The binder covered a surface of the large ribosomal subunit protein eL31 from Hyperthermus butylicus where helices, strands and loops meet. This surface is rich in arginine and lysine, with a tryptophan, a proline and several other aromatic and polar residues set among the positive charges.

Target sequence: MPKDKKEAIYTIPLSRVYWGRRTNRAARAIKLVRKFIARHFGVKEEDVIIHNNVNEYIWSRSIEKPPRRVTVKAVKDPETGKVKVMLIRESKIQQGQATS

Starting design, a helical minibinder of 93 residues: GFSDEELEELAEADIEEYLRENPDGGITYDDAEDDALYTVAYKVLEDEDYDEDEIEEAFASGSPKVRRLRRRLRRVVRRVLRRFRRRLRRRNQ

All structures and binding effects described here were predicted by computation, and none was measured. A script chose the substitutions, always in the binder, and each variant was compared with its parent, the best design up to that point. The starting design could not be placed reliably on the target.

## Variant 1: F59S

F59S, in binder helix 3, was predicted to impair binding. It exchanged a large aromatic ring for a small hydroxyl side chain. Losing hydrophobic surface may have mattered, but neither design had a dependable binding mode from which to read contacts. Phe59 was kept.

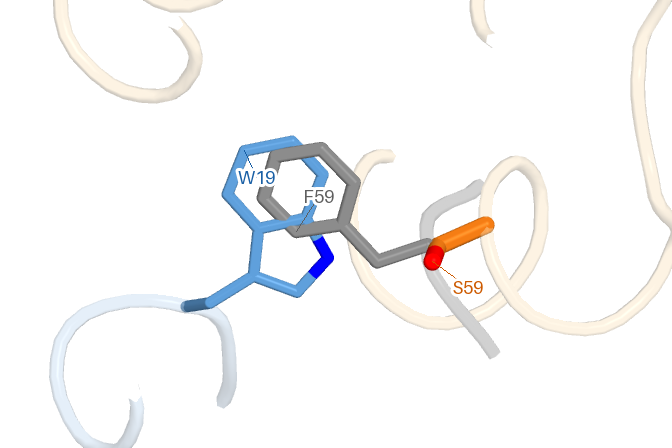
F59S near target Trp19, with the parent laid onto the variant's pose, the old side chain in gray, the new one in orange and the target residue in blue. Only one of the repeated predictions is pictured each time, with dashes for its possible hydrogen bonds; some don't hold up in repeat predictions, and the text doesn't count them.

## Variant 2: D34E

D34E, in helix 2, was expected to reduce affinity and was dropped. Glutamate keeps the negative charge and adds one methylene group, which suggested that length or flexibility mattered here. With the binder's placement uncertain before and after, no particular contact could be blamed.

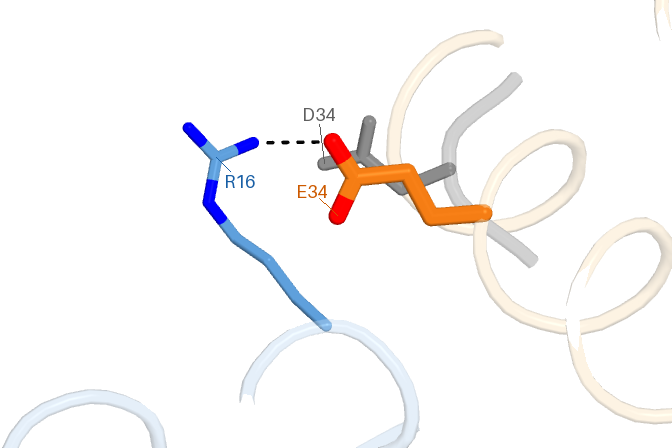
D34E shown with target Arg16.

## Variant 3: N22Q/D24M/G25N

With N22Q/D24M/G25N, the modelled interaction got weaker. The loop after helix 1 received a longer amide, traded an acid for a hydrophobic side chain and lost a flexible glycine. Its shape may have changed, but neither design docked convincingly, and the three effects could not be separated.

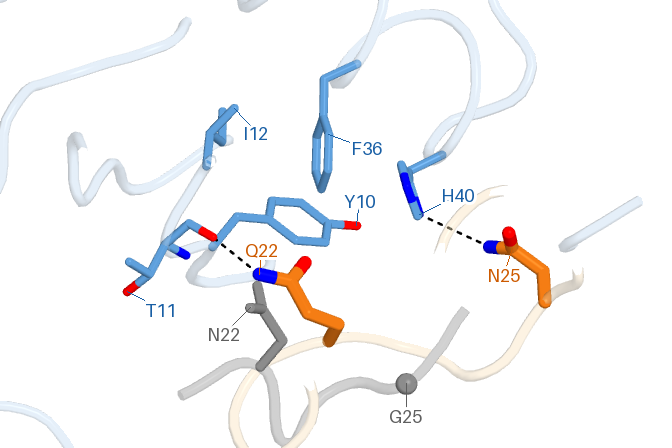
N22Q and G25N with target Tyr10, Thr11, Ile12, Phe36 and His40.

## Variant 4: D31V/D34Y/Y38E

The D31V/D34Y/Y38E variant was expected to be a weaker binder. Helix 2 lost two aspartates, while a glutamate replaced an aromatic ring farther along. Removing and relocating acids could be costly against such a basic target, although no trustworthy contacts were available to support that inference.

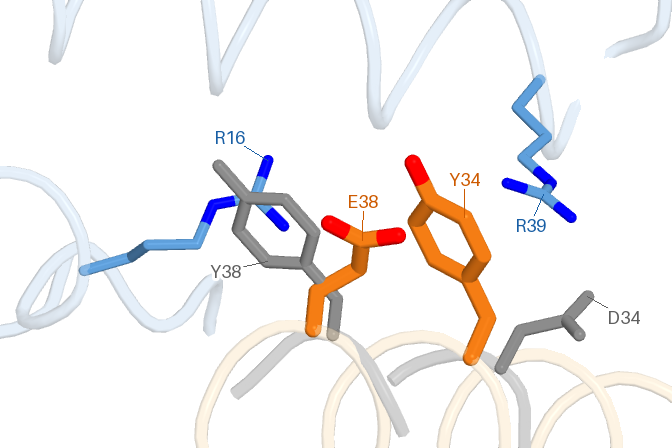
Y38E and D34Y with target Arg16 and Arg39, the parent overlaid on the variant's pose.

## Variant 5: I27V/L37M/F59M

I27V/L37M/F59M left predicted binding essentially unchanged. These substitutions, in the loop after helix 1, in helix 2 and in helix 3 respectively, each swapped one hydrophobic side chain for another. The binding mode stayed unresolved, and the starting design remained the parent.

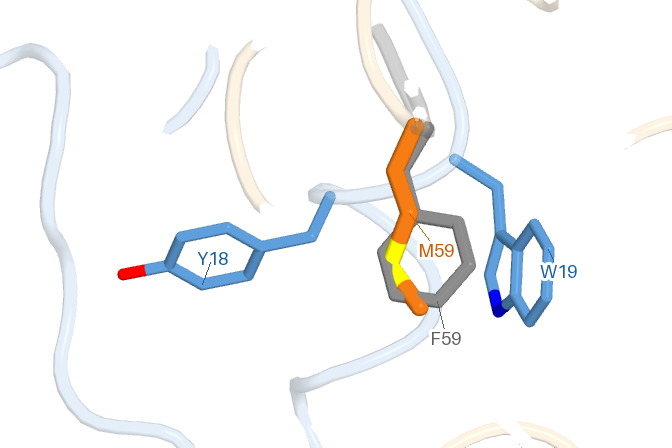
F59M beside target Tyr18 and Trp19.

## Variant 6: E21T/D31Y/Y42D

E21T/D31Y/Y42D was predicted to diminish binding. It removed an acid from helix 1 and exchanged the places of an aspartate and a tyrosine in helix 2. The binder became less negative overall, but without a credible pose, contacts could not explain the result.

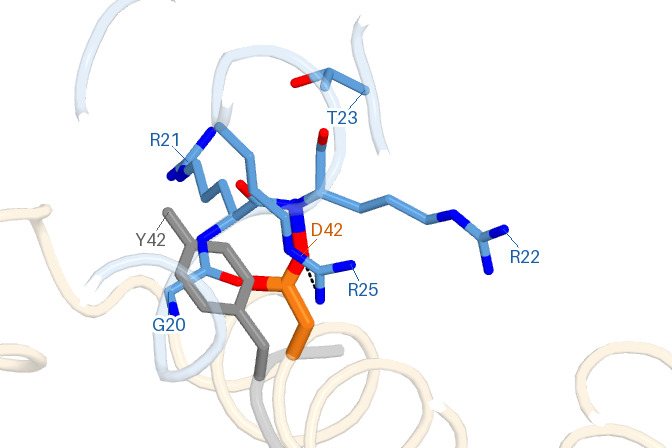
Y42D with target Gly20, Arg21, Arg22, Thr23 and Arg25, the parent overlaid on the variant's pose.

## Variant 7: N22V/G26Y/D34H

N22V/G26Y/D34H was expected to reduce affinity. The loop after helix 1 lost a polar amide and took a bulky ring in place of glycine, while helix 2 lost an acid. Any of these could have contributed, and the binder's position on the target remained in doubt.

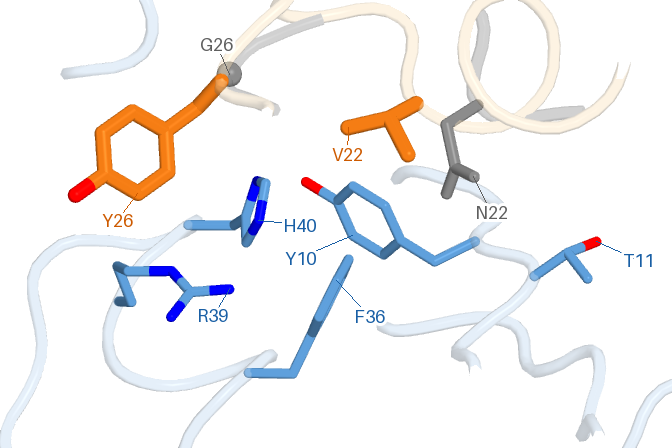
N22V and G26Y with target Tyr10, Thr11, Phe36, Arg39 and His40.

## Variant 8: Y38F

Y38F, in helix 2, made no appreciable difference to predicted affinity and was not adopted. It preserved the ring and removed only the hydroxyl. That group seemed dispensable in this parent, a tentative reading because neither design had a well-defined interface.

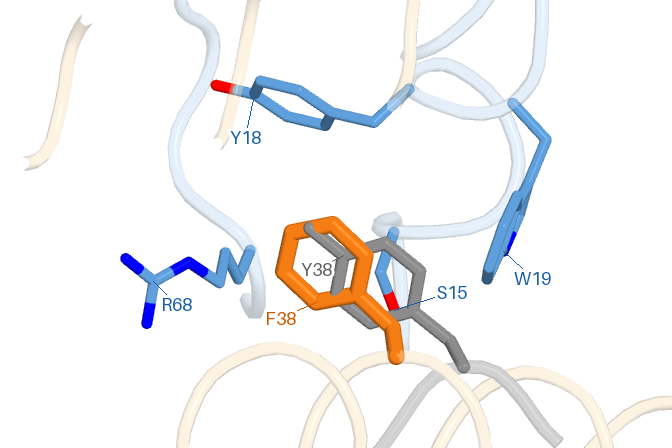
Y38F among target Ser15, Tyr18, Trp19 and Arg68.

## Variant 9: I27V/L37M/E56D

I27V/L37M/E56D was predicted to improve binding, and this variant became the parent. For the first time, the binder could be placed with some confidence. Its Asp56, in helix 3, formed salt bridges with target Arg22 and Arg25. Binder Val27 only grazed target Tyr10, Phe36 and His40, and binder Met37 just reached target Trp19.

Since I27V/L37M had been neutral alongside F59M, the short acid engaging two arginines was a plausible source of the gain. E56D was not tested alone, however, and may have needed the other two substitutions.

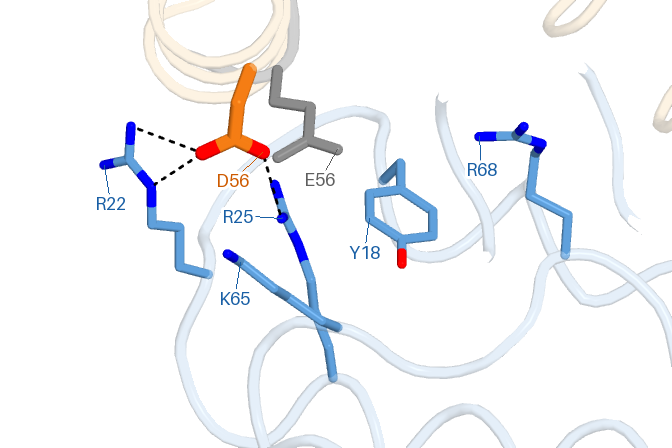
E56D with target Tyr18, Arg22, Arg25, Lys65 and Arg68.

## Variant 10: A13Q/D14N/F59M

The modelled interaction got weaker with A13Q/D14N/F59M. In binder helix 1, Asp14 had formed a salt bridge with target Arg69, which neutral Asn14 merely brushed. Position 13 made no lasting contact in either form. Binder Met59, like Phe59, rested against target Trp19 and shared a backbone hydrogen bond with target Gly20.

Elsewhere, binder Glu21, Val27 and Thr28 gained contacts with target Ile93, Tyr10 and His40 respectively, while binder Asn22 and Asp31 lost their packing against target Thr11 and Pro13. These losses and the missing salt bridge may together have outweighed the gains.

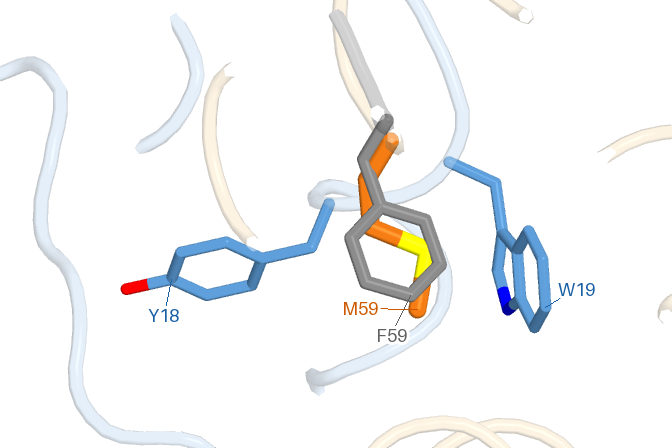
The F59M substitution with target Tyr18 and Trp19.

## Variant 11: V27F

V27F was predicted to impair binding. In the parent, this loop valine lay in light contact with target Tyr10, Phe36 and His40. A phenylalanine might in principle pack among such rings, but the variant no longer had a reliable pose, suggesting that the larger side chain was poorly accommodated.

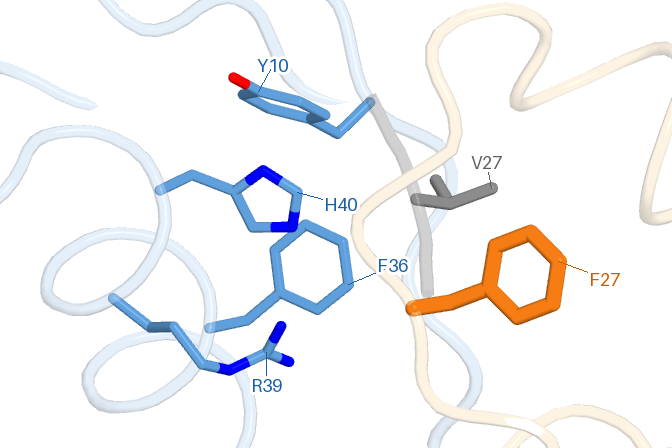
V27F near target Tyr10, Phe36, Arg39 and His40.

## Variant 12: D56E

The reversion D56E was expected to reduce affinity sharply. Binder Asp56 had paired with target Arg22 and Arg25, and with glutamate the whole placement became uncertain again. This variant isolated position 56 and showed that charge alone was insufficient in the model. The shorter side chain probably held its carboxylate at a more suitable distance from both arginines.

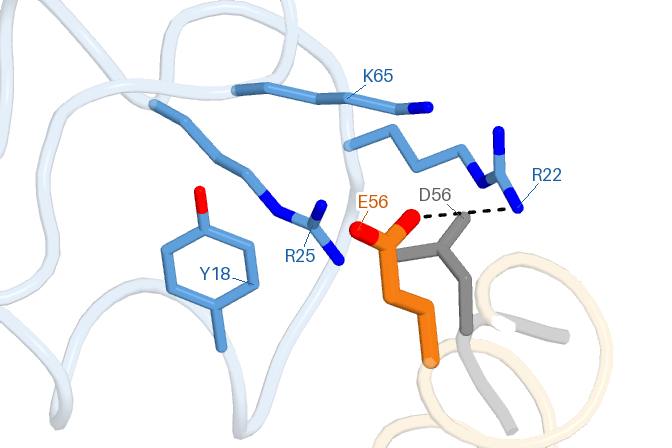
D56E with target Tyr18, Arg22, Arg25 and Lys65.

## Variant 13: D35E

With D35E, in helix 2, the modelled interaction got much weaker. The parent's Asp35 formed a salt bridge with target Arg69, whereas the variant could not be docked with confidence. As at position 56, the charge was preserved, so the added length or flexibility was the likely problem.

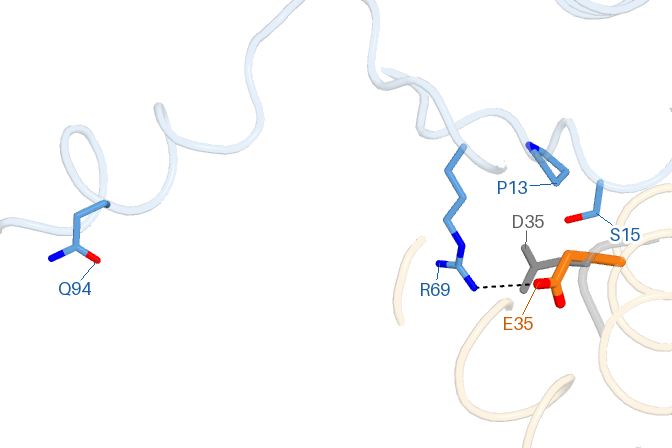
D35E with target Pro13, Ser15, Arg69 and Gln94.

## Variant 14: D14N/A32V/F59M

D14N/A32V/F59M was expected to bind about as well as the parent, which was retained. Binder Asn14 again kept only a glancing contact with target Arg69 in place of the salt bridge, and position 32, in helix 2, had no steady partner before or after. Binder Met59 kept the backbone hydrogen bond to target Gly20 but not the packing against target Trp19.

New contacts joined binder Glu21, Asp34 and Tyr38 to target Thr11, Arg16 and Arg68 respectively. Binder Asp31 stopped packing against target Pro13, and binder Glu57 lost its salt bridge with target Arg22. The gains and losses may have roughly cancelled.

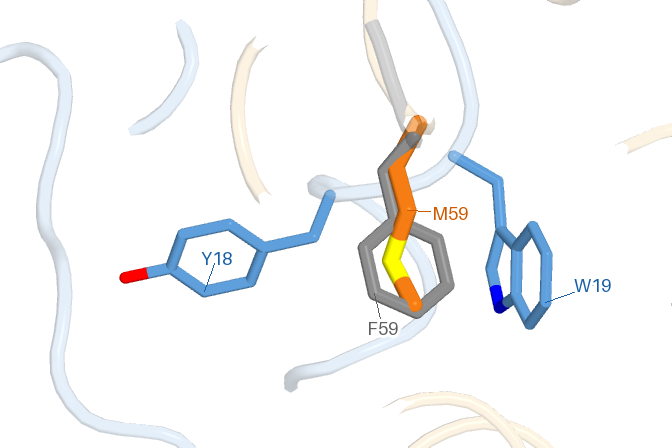
F59M alongside target Tyr18 and Trp19.

## Variant 15: D14N/D49G/F59M

Predicted affinity held about level with D14N/D49G/F59M, and the parent stayed. Binder Asn14 gave up the salt bridge and only skimmed target Arg69 and Gln95. Loop position 49 had no persistent target contact in either form, and binder Met59 reproduced the contacts of Phe59.

Binder Glu17 and Glu21 gained packing against target Ile93, as did binder Thr39 against target Gln95, while binder Asn22 lost its packing against target Thr11. Losing the charge at position 14 therefore appeared tolerable in some combinations.

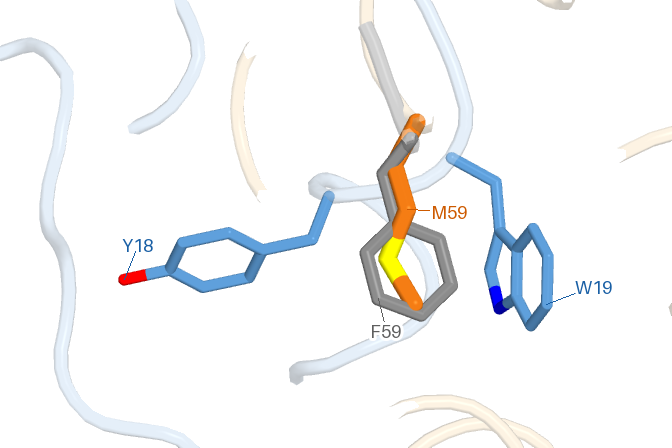
Target Tyr18 and Trp19 around the F59M substitution.

## Variant 16: V27F/D31E/R70A

The V27F/D31E/R70A variant was expected to be a far weaker binder. In the parent, Asp31 of helix 2 lay against target Pro13 and Phe36 and formed a salt bridge with target Arg39, while Arg70 of binder helix 4 leaned on target Trp19. The variant had no dependable binding mode. V27F alone had been less damaging, so lengthening the acid, truncating the arginine or both probably added to the cost.

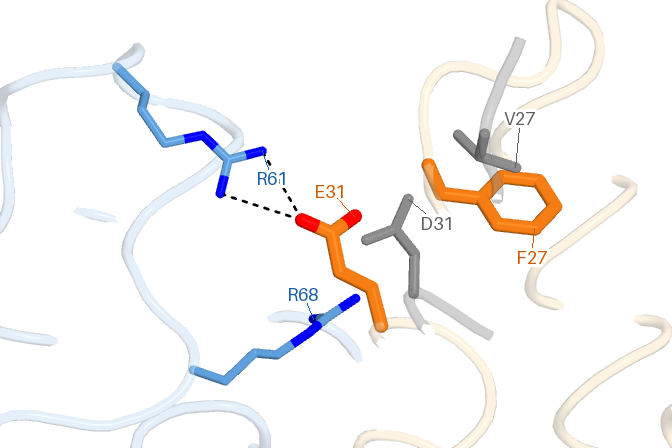
D31E and V27F with target Arg61 and Arg68, the parent overlaid on the variant's pose.

## Variant 17: D35W

D35W was predicted to diminish binding. A bulky, neutral indole replaced the carboxylate that had paired with target Arg69, and the binder's placement became uncertain. Both replacements at position 35 were larger than aspartate, consistent with a preference for a compact acid. The contacts did not explain why tryptophan cost less than glutamate.

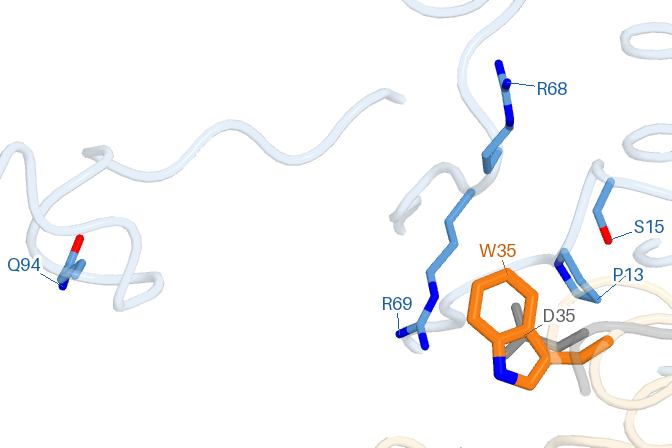
D35W with target Pro13, Ser15, Arg68, Arg69 and Gln94.

## Variant 18: A13Q/A32V/F59M

A13Q/A32V/F59M was expected to enhance affinity, and all three substitutions were carried forward. Binder Gln13 and Val32, like the alanines before them, made no sustained target contact. Binder Met59 preserved the packing against target Trp19 and the backbone hydrogen bond to target Gly20.

The difference appeared at binder Glu21, which gained packing and a backbone hydrogen bond with target Thr11. An indirect adjustment of the helices was a possible cause, but no single substitution could be credited. Unlike the related variants 10 and 14, this one retained Asp14.

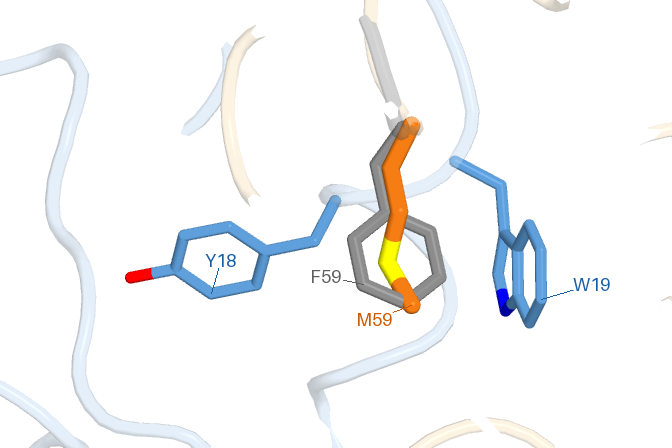
F59M next to target Tyr18 and Trp19.

## Variant 19: E17Y

E17Y, in helix 1, was predicted to boost binding and was kept. Binder Glu17 had scarcely reached target Arg69, whereas Tyr17 packed against it. An aromatic ring offers a broad face to arginine's flat, charged group, which may explain why it did better than a poorly engaged acid.

Binder Tyr18 gained a hydrogen bond to target Arg69, and binder Asp35 gained packing against target Pro13 and a hydrogen bond to the backbone of target Ser15. In exchange, binder Asp14 lost its salt bridge with target Arg69, and binder Tyr18 and Glu21 lost their hydrogen bonds to target Thr11.

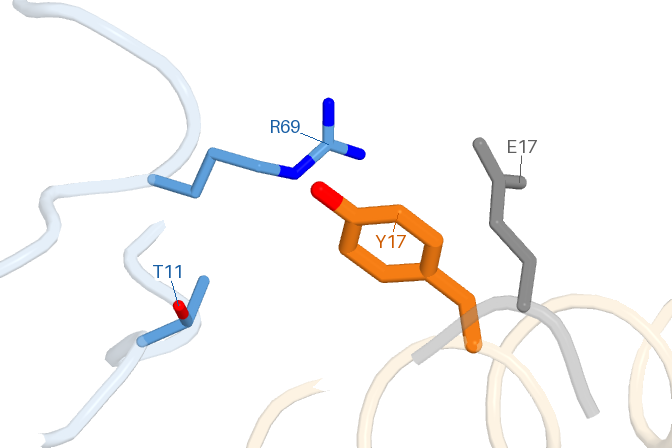
E17Y with target Thr11 and Arg69.

## The resulting design

Variant 19 was the best design overall: GFSDEELEELAEQDIEYYLRENPDGGVTYDDVEDDAMYTVAYKVLEDEDYDEDEIDEAMASGSPKVRRLRRRLRRVVRRVLRRFRRRLRRRNQ

It carried A13Q/E17Y/I27V/A32V/L37M/E56D/F59M and was expected to be a far stronger binder than the starting design. Its interface was predicted with moderate confidence.

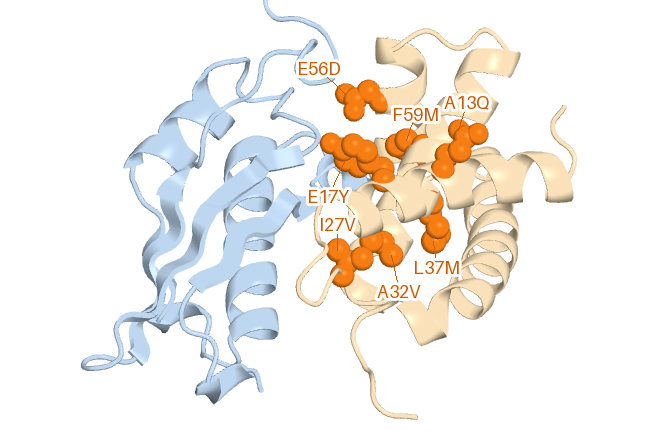
The whole final complex, with the target in pale blue, the binder in pale orange and the side chains that differ from the start as orange spheres.

## What this target wants from a binder

The predictions favored acids of the appropriate length facing the target's basic residues. The clearest cases were binder Asp56, paired with target Arg22 and Arg25, and binder Asp35, which ended against target Pro13 and Ser15. Binder Asp31, Asp34, Glu52 and Glu57 formed further salt bridges with target Arg39, Arg16, Lys65 and Arg22 respectively, although their individual importance was less certain.

Around target Trp19, the model favored largely nonpolar packing, supplied by binder Met37, Tyr38, Ala41 and Met59 together with the long side chain of Arg70. Either phenylalanine or methionine could make this contact from position 59. At target Arg69, tyrosine was preferred over glutamate at binder position 17, while binder Tyr18, Glu21 and Asn22 covered target Thr11.

The predictions argued against lengthening binder Asp35 or Asp56 to glutamate, and against bulky rings at positions 27 and 35. Glutamate at 34 and serine at 59 were also disfavored, though only tested before the binder had a defined pose. Overall, they favored short, well-placed acids, a small hydrophobic residue at position 27, a tyrosine against target Arg69 and a hydrophobic cluster around target Trp19.